Target, ribosome biogenesis GTPase A from Eubacteriaceae: MNIQWYPGHMAKATRLIKEDLKNVDVIIKLLDARAVIRSENKDFNKIINQKKSIKVFNKTDLADDNKTAEWIKYFKDNNEDVFFVDALNKKGLNDVVNYLNDIKVNFRANREVRAMVVGIPNVGKSMFINAITRKSNARTGNKPGVTLSKQWIKVKGEFYLLDTPGVLPPKFDNIEDGVCLASIGSVKETILDREELALKLIEFLIDKYPNDLINRYKLDSVDKLPLEVYEDIGRKRGFLLKGGEIDYLRTAVTVLDEFKNGNIGKISFDGVNDL

Starting binder, a 94-residue minibinder: SEEEEADRIEDLLIIQSMNAHLYKLLAKFYEALERGDYKKASFYKLPIAFGMQILADMAEEAARKGWEELVEIANKVIEETKKLIAELKERAAR

Structure prediction before any mutation:
């Protein structure tokens, strides 16, 4: 199922993005490297496709290195300009800056290139913007003659970066998409059934990353039902209620937090084979 | 201002439309539970949770704008949705 579930909200978000696009030369789609497919809402491509865009996959430090290498080869073979970065540790950002500078030369523009960052919640948009501005010795300020209600950041006199959130709604086509987006933090856990989410995440990890799950929680085996593995984690961590029953909520919160922070391992929800 | 009031009215209409869509999703969730189709029931929980997240974000923005009535309306829809999820799960288990 797509974003049509809440069409009024979607229509407002679309209109606001279109208004911002009037002053933008290039769109930076900020995505999650753990979810190369699932972190992009392709329905918004129709809205922004009238402008030049690039994809920047953030949080590579949390992603499966083998899957990321396969993605890099795939995009190179398809002649797509994409970038894999770790904005928190300021890795890979030079390639993005160099690309934006090259756009200026290719446009033969008499002015700096104006870029807008859009992305789903919790993709690291603020961290990305800060890392780009600090690395490039950028100065914050409004430029006379530019829309004064928007904050633009001038980066080394070479391009402007729009300093307002371009938040794209996440897209849910199936339960697996929702588990992915919730697990990487795009949906707030407090409004979800955290025990059910953790169980679904454990089921995914049993299938795709059994050794990481075993090693993190010192499990004897994961060749059993996901609920049994869930309970084993609770026992191994001592998450017990009075009377010896598993504290299912505490176990869920711990598994979800440790996954989100990369403590279970470098795990990706999708790879090239999922296309 | 007239522009600010128009923006407030637009958000009110969005909240009301979202409430209607949430009820449709809750009905599908309950229908799946009654049939024992727990995979389908779990599927509908995600768009319901997403709707509540949108409402919470709208409430936060409304609070920043001083639109306390919209904050109350959005939060009421969220609380009713949470109560209905729990009630429908209990009814289906009987």
């Amino acid at each position: 199922m797509n974003i049509q579930w809440y069409p009024g909200h979607m229509a407002k978000a679309t209109r606001l993005i279109k208004e911002d696009l009037k002053n933008v030369d290039v769109i930076i789609k900020l995505l999650d490297a753990r979810a190369v497919i699932r972190s992009e809402n392709k329905d918004f491509n129709k809205i922004i496709n009238q402008k030049k865009s690039i994809k920047v996959f953030n949080k590579t430090d949390l992603a499966d290195d083998n899957k990321t290498a396969e993605w890099i080869k795939y995009f190179k073979d398809n002649n797509e300009d994409v970038f894999f970065v770790d904005a928190l540790n300021k890795k890979g950002l030079n390639d993005v800056v160099n690309y934006l500078n090259d756009i200026k030369v290719n446009f033969r523009a008499n002015r700096e290139v104006r870029a807008m960052v859009v992305g789903i919640p919790n993709v690291g948009k603020s961290m990305f913007i800060n890392a780009i501005t600090r690395k490039s010795n950028a100065r914050t300020g409004n430029k006379p003659g530019v829309t004064l209600s928007k904050q633009w950041i001038k980066v080394k006199g070479e391009f402007y970066l729009l300093d307002t959130p371009g938040v794209l709604p996440p897209k849910f086509d199936n339960i697996e998409d929702g588990v992915c987006l919730a697990s990487i933090g795009s949906v707030k856990e407090t409004i979800l059934d955290r025990e059910e989410l953790a169980l679904k995440l454990i089921e995914f990890l049993i299938d795709k990353y059994p050794n990481d799950l075993i090693n993190r929680y010192k499990l004897d085996s994961v060749d059993k039902l996901p609920l049994e593995v869930y309970e084993d984690i609770g026992r191994k961590r001592g998450f017990l209620l009075k009377g010896g029953e598993i504290d299912y909520l505490r176990t869920a919160v711990t598994v979800l937090d440790e996954f989100k922070n990369g403590n279970i391992g470098k795990i990706s929800f999708d790879g090239v084979n999922d296309l | 201002s007239e522009e600010e009031e128009a923006d407030r009215i637009e958000d009110l209409l969005i909240i009301q439309s979202m409430n209607a869509h949430l009820y449709k999703l809750l009905a599908k969730f309950y229908e799946a539970l009654e049939r024992g189709d727990y995979k389908k029931a779990s599927f509908y929980k995600l768009p319901i949770a997403f709707g509540m997240q949108i409402l919470a974000d709208m409430a936060e923005e409304a609070a920043r704008k001083g639109w306390e009535e919209l904050v109350e309306i959005a939060n009421k829809v969220i609380e009713e949705t949470k109560k209905l999820i729990a009630e429908l799960k209990e009814r289906a288990a009987r």

The target is a bacterial GTPase that takes part in ribosome assembly. The binder sits on a surface built from two stretches of its chain. One runs from Ile3 to Arg15, with an aromatic pair, Trp5 and Tyr6, followed by the basic residues Lys12 and Arg15. The other runs from Pro170 to Lys200 and mixes nonpolar residues (Phe172, Ile175, Val187, Ile191) with charged ones (Glu176, Lys188, Asp193, Glu196).

Two binder helices do most of the work. In helix 1, Asp7, Glu10 and Asp11 form salt bridges with the target's Lys12 and Arg15, while Ile14, Met18, His21 and Leu22 cover the stretch from Tyr6 to Lys12. In helix 2, Phe43, Leu46, Phe50 and Ile54 supply nonpolar contact, and Lys45, Asp57 and Glu60 pair with target charges. Helix 3 adds Lys89, paired with Asp193.

All structures and affinities here are computed, not measured: they are predictions that rest on a model's own scoring of the interface.

## Glu10Tyr + Phe50Tyr

After Glu10Tyr in helix 1 and Phe50Tyr in helix 2, the predicted affinity for the target is about the same, and the starting design remains the incumbent. Glu10 touches Lys12 and forms a salt bridge with Arg15; Tyr10 gives up the charge pair but lies against both residues. Tyr50 keeps Phe50's contacts with Pro170 and Phe172 and loses the one with Tyr6. Tyrosine's aromatic ring probably preserves much of the contact at position 50, though the pair cannot show what either change does alone.

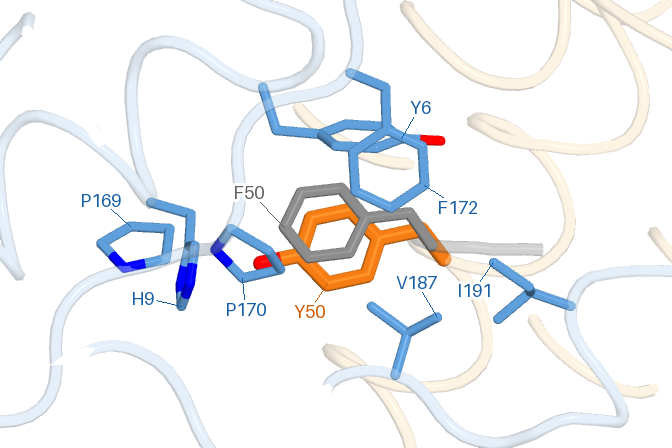
Phe50Tyr near target residues Tyr6, Pro170 and Phe172, with the old side chain in gray, the new one in orange and the target's residues in blue. Dashes in these pictures mark polar contacts in a single prediction; a bond that most other predictions lack is treated as absent in the text.

## His21Arg

For the His21Arg mutant, in helix 1, we'd expect binding to be roughly on par with the incumbent's, which stays in place. His21 rests against the target's Trp5, Tyr6 and Pro7. Arg21 keeps Tyr6 and Pro7 but leaves Trp5. The longer, positively charged side chain finds no acidic partner here, which may be why it brings no predicted gain.

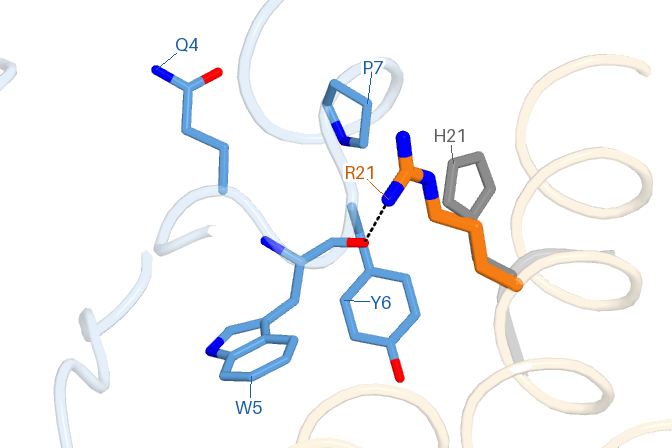
His21Arg beside target residues Trp5, Tyr6 and Pro7.

## Asp7Gln + Ser17Glu

Introducing Asp7Gln and Ser17Glu, both in helix 1, raises the binder's predicted affinity for the target, and the double mutant becomes the incumbent. Gln7 loses Asp7's salt bridge with Lys12 and finds no lasting contact of its own. Ser17 has no settled partner beforehand, whereas Glu17 meets Pro7 and its side chain hydrogen-bonds to the backbone of Gly8. Elsewhere, the binder's Glu61 picks up a salt bridge with Lys12. The new contacts at position 17 plausibly outweigh the loss at position 7, but the two changes are not separated.

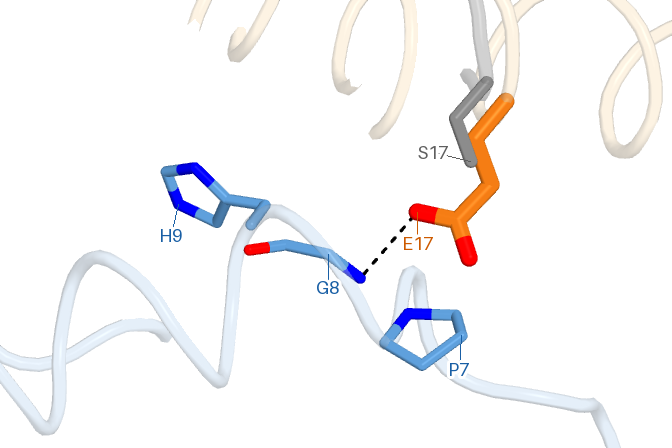
Ser17Glu near target residues Pro7, Gly8 and His9.

## Ile54Phe

Binding affinity following Ile54Phe, in helix 2, is predicted to be about unchanged, so the incumbent carries on. Ile54 touches Tyr6 and His9; Phe54 touches Tyr6 and Trp5 instead. The whole binder shifts as well: Gln7, Glu10 and Asp11 gain contacts with Arg15, while Ile14 leaves Gly8 and His9 and Glu17 loses its hydrogen bond to Gly8. One nonpolar side chain replaces another, and the gains and losses may roughly cancel.

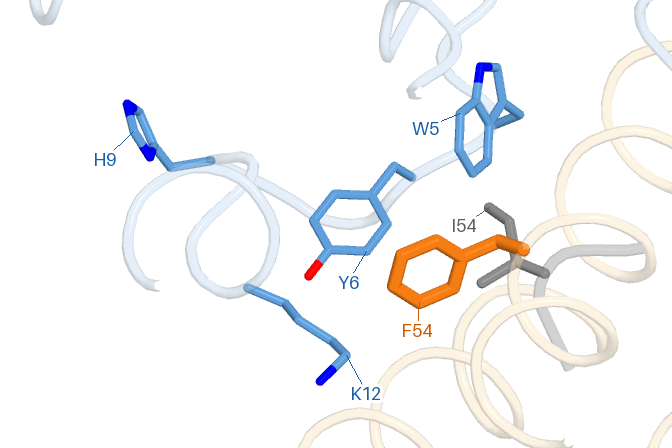
Ile54Phe among target residues Trp5, Tyr6 and His9.

## Glu17Asp + Phe50Gln

Flagging Glu17Asp + Phe50Gln, one change in each main helix: predicted to be probably indistinguishable from the incumbent, which is kept. Asp17, one carbon shorter than Glu17, has only a slight contact with Gly8 and loses the hydrogen bond there. Gln50 gives up Phe50's contact with Trp5, but lies against Phe172 and hydrogen-bonds through its side chain to the backbone of Pro170. That new bond may offset some of the lost nonpolar contact; the pairing leaves the balance uncertain.

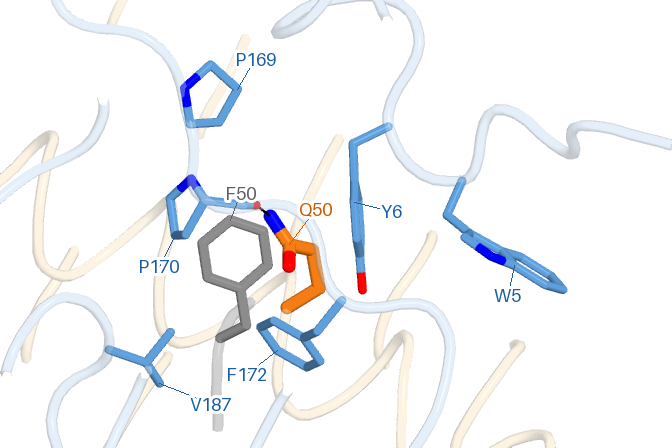
Phe50Gln near target residues Trp5, Pro170 and Phe172.

## Glu17Met

After Glu17Met, the predicted affinity for the target is lower, and the incumbent keeps its glutamate. Met17 retains only a faint contact with Gly8, without the hydrogen bond or the contact with Pro7, and Glu61 loses its salt bridge with Lys12. Asp17 also gives up that hydrogen bond, yet holds level alongside Phe50Gln. The loss of negative charge near a basic part of the target is therefore a plausible part of the cost.

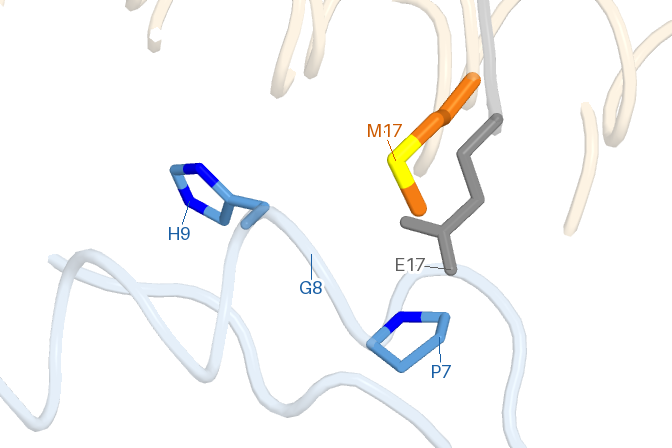
Glu17Met beside target residues Pro7, Gly8 and His9.

## Glu10Gln + Gly51Ala

For the Glu10Gln + Gly51Ala mutant, with one change in helix 1 and one in helix 2, we'd expect binding to be weaker than the incumbent's, so neither change is carried forward. Gln10 exchanges the salt bridge with Arg15 for a hydrogen bond to the same residue. Ala51 makes fuller contact with Tyr6 than Gly51 does. A neutral side chain should hold arginine less firmly, but Glu10Tyr also removes the charge and stays level in its own pair. The contacts do not settle which change is responsible.

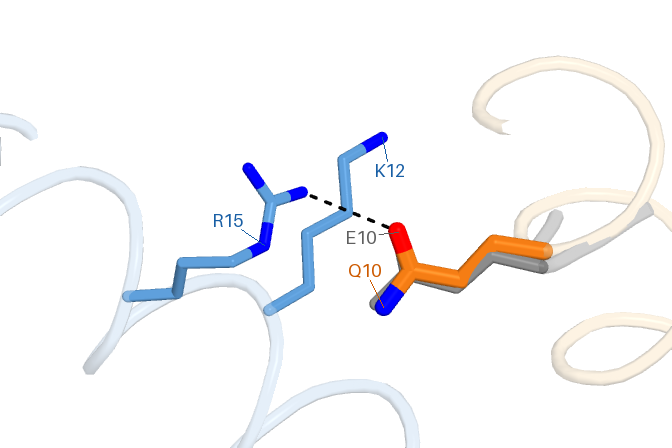
Glu10Gln facing target residues Lys12 and Arg15.

## Glu17Met + Gln53Glu

Introducing Glu17Met and Gln53Glu into the binder lowers its predicted affinity for the target by a large margin; the incumbent stands. Met17 again loses the hydrogen bond to Gly8. In helix 2, the side chain of Gln53 hydrogen-bonds to the backbone of both Ser186 and Lys188, and also touches Val187, Lys188 and Ile191. Glu53 keeps only the bond to Lys188 and loses Ile191. Because Glu17Met alone is less costly, Gln53Glu appears to add to the damage, probably through this lost contact.

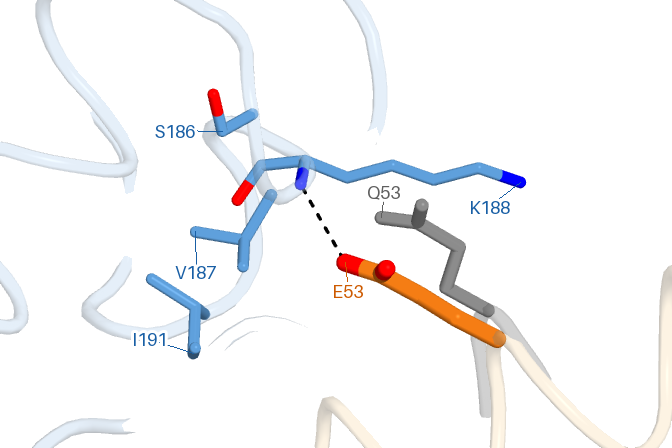
Gln53Glu near target residues Ser186, Val187, Lys188 and Ile191.

## Phe50Tyr + Glu61Lys

Binding affinity following Phe50Tyr + Glu61Lys, both in helix 2, is predicted to be about unchanged, and the incumbent remains. Tyr50 keeps Pro170 and exchanges Trp5 for Phe172. Lys61 replaces the salt bridge between Glu61 and Lys12 with two like charges close together, which should be unfavorable, although Glu10 gains contact with Lys12. The level result suggests that the Glu61 salt bridge contributes little, unless Tyr50 masks its loss.

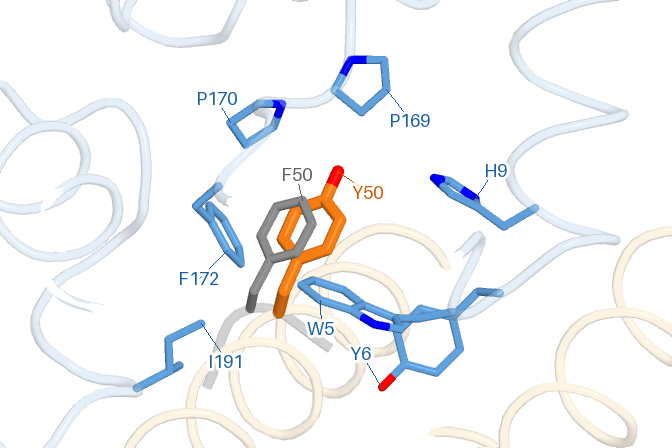
Phe50Tyr beside target residues Trp5, Pro170 and Phe172.

## Ile54Glu

Flagging Ile54Glu in helix 2: predicted to be probably much looser than the incumbent, which is retained. Ile54 sits against Tyr6 and His9. Glu54 keeps His9, now with a hydrogen bond as well, but loses Tyr6. A charged side chain is a poor substitute for a nonpolar one against an aromatic ring, and the new bond evidently does not compensate. Phe54, which stays nonpolar, holds level.

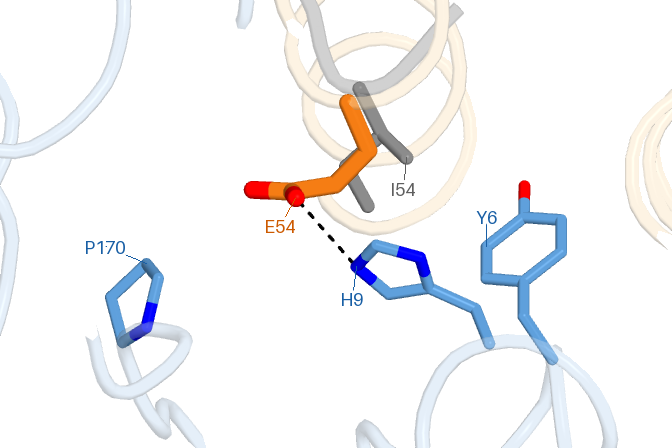
Ile54Glu near target residues Tyr6 and His9.

## His21Glu

After His21Glu, the predicted affinity for the target is higher, and this mutant becomes the incumbent, keeping Gln7 and Glu17. Glu21 touches Tyr6 but no longer Pro7. Around it, Phe43 gains Trp5 and Phe50 gains Pro169, while Gln53 leaves Lys188 and Glu61 loses its salt bridge with Lys12. These contacts do not clearly explain the gain. Negative charge may suit this basic end of the target, in keeping with the lack of benefit from Arg21, but no salt bridge forms.

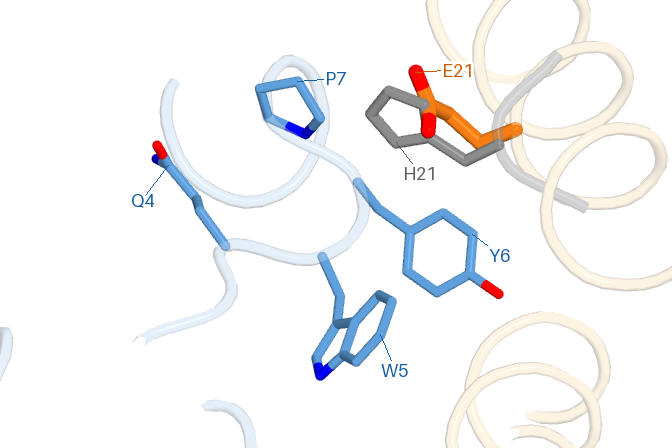
His21Glu near target residues Trp5, Tyr6 and Pro7.

## Ser42Met

For the Ser42Met mutant, in helix 2, we'd expect binding to be about on par with the incumbent's, which is unchanged. Ser42 touches Ile175 and hydrogen-bonds to Glu196. Met42 touches both residues but cannot form that bond, and Asp57 loses its salt bridge with Lys188. The larger nonpolar surface probably makes up for the lost polar contacts.

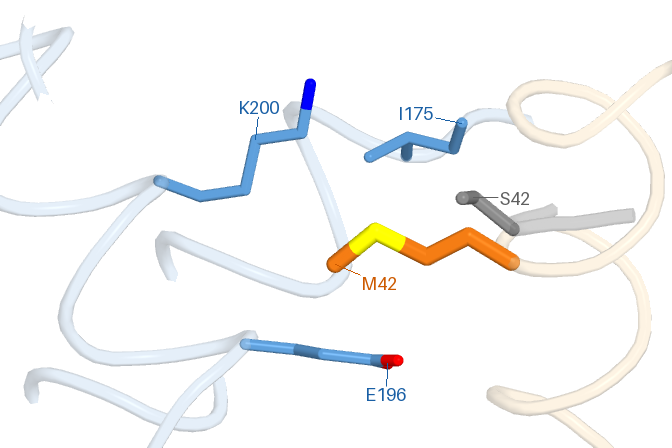
Ser42Met beside target residues Ile175 and Glu196.

## Lys89Arg

Introducing Lys89Arg into helix 3 keeps the binder's predicted affinity for the target about the same, so the incumbent retains its lysine. Both side chains form a salt bridge with Asp193, and Gln53 regains contact with Lys188. The positive charge is conserved, which probably explains the small effect.

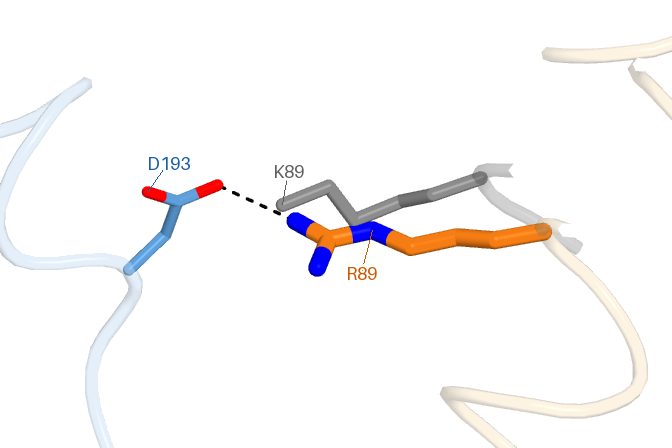
Lys89Arg facing target residue Asp193.

## Pro47Arg

Binding affinity following Pro47Arg, in helix 2, is predicted to be much higher, and the mutant becomes the incumbent. Pro47 touches Trp5 and Phe172, and its backbone hydrogen-bonds to Tyr6. Arg47 keeps all of this, adds contacts with Ile3 and Tyr6, and hydrogen-bonds through its side chain to the backbone of Ile3 and Gln4. Nearby, Lys39 gains a salt bridge with Glu176, while Leu25 and Phe43 leave Trp5. The long, polar arginine probably helps by making bonds that proline's side chain cannot.

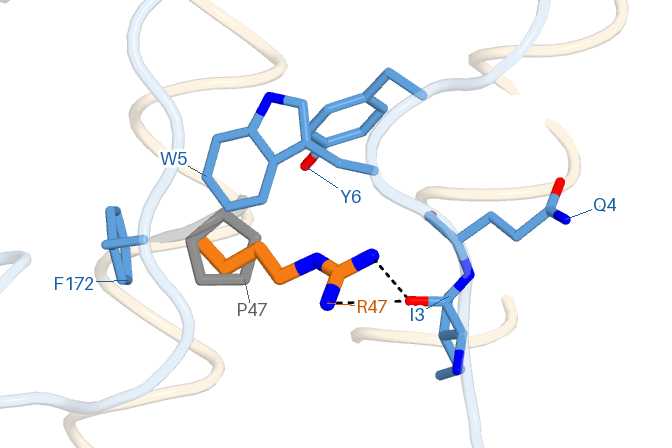
Pro47Arg among target residues Ile3, Gln4, Trp5, Tyr6 and Phe172.

## Ile14Val

Flagging Ile14Val in helix 1: predicted to be probably indistinguishable from the incumbent, which keeps its isoleucine. Val14 still touches Gly8 and His9 but no longer reaches Lys12. It is one carbon smaller and equally nonpolar, so a small effect is plausible.

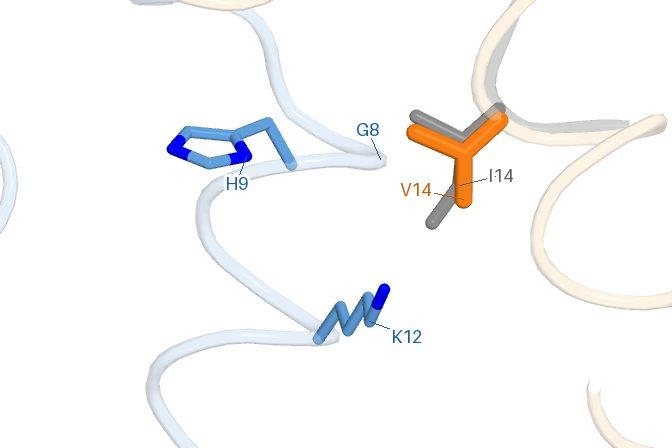
Ile14Val near target residues Gly8, His9 and Lys12.

## The final design

The best design overall is the Pro47Arg mutant, which carries Asp7Gln, Ser17Glu, His21Glu and Pro47Arg together. Its predicted affinity is far higher than the starting design's.

Final binder: SEEEEAQRIEDLLIIQEMNAELYKLLAKFYEALERGDYKKASFYKLRIAFGMQILADMAEEAARKGWEELVEIANKVIEETKKLIAELKERAAR

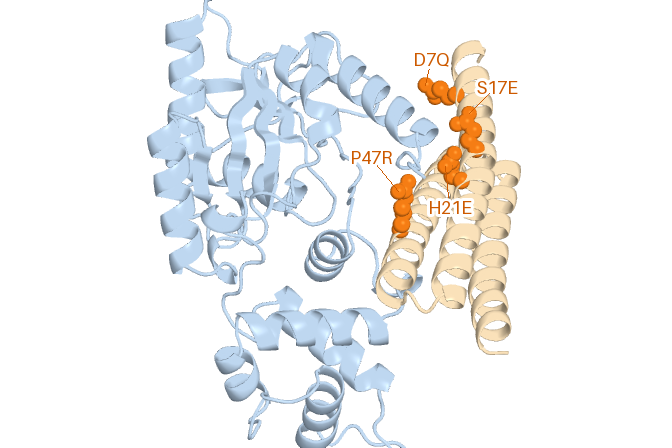
The whole final complex, with the target in pale blue, the binder in pale orange and the side chains that differ from the start as orange spheres.

## What this target wants from a binder

The predictions favor a long, polar side chain at position 47, where arginine reaches the backbone of the target's Ile3 and Gln4 while lying against its aromatic residues. This is the largest gain from a single change.

Position 54 calls for a nonpolar side chain against Tyr6: isoleucine and phenylalanine are predicted to serve about equally, and glutamate is to be avoided. Position 14 accepts valine in place of isoleucine. At position 53, glutamine looks worth keeping for its hydrogen bonds to the Ser186–Lys188 stretch, though glutamate is tried only alongside Glu17Met.

Along helix 1, acidic side chains suit the end of the target that holds Lys12 and Arg15. Glutamate is favored at position 21, where arginine brings no gain, and at position 17, where methionine is predicted to weaken binding. The evidence at position 10 is mixed, because both replacements for its glutamate come with a second change. On helix 3, a positive charge at position 89 pairs with Asp193, and lysine or arginine will do.

Other positions look more forgiving. Serine and methionine are predicted to be equivalent at position 42. Tyrosine or glutamine at position 50 holds level, but only in combination with other changes. Nor does every salt bridge appear essential: the one from Asp7 is lost in a mutant that improves, and the one from Glu61 in another.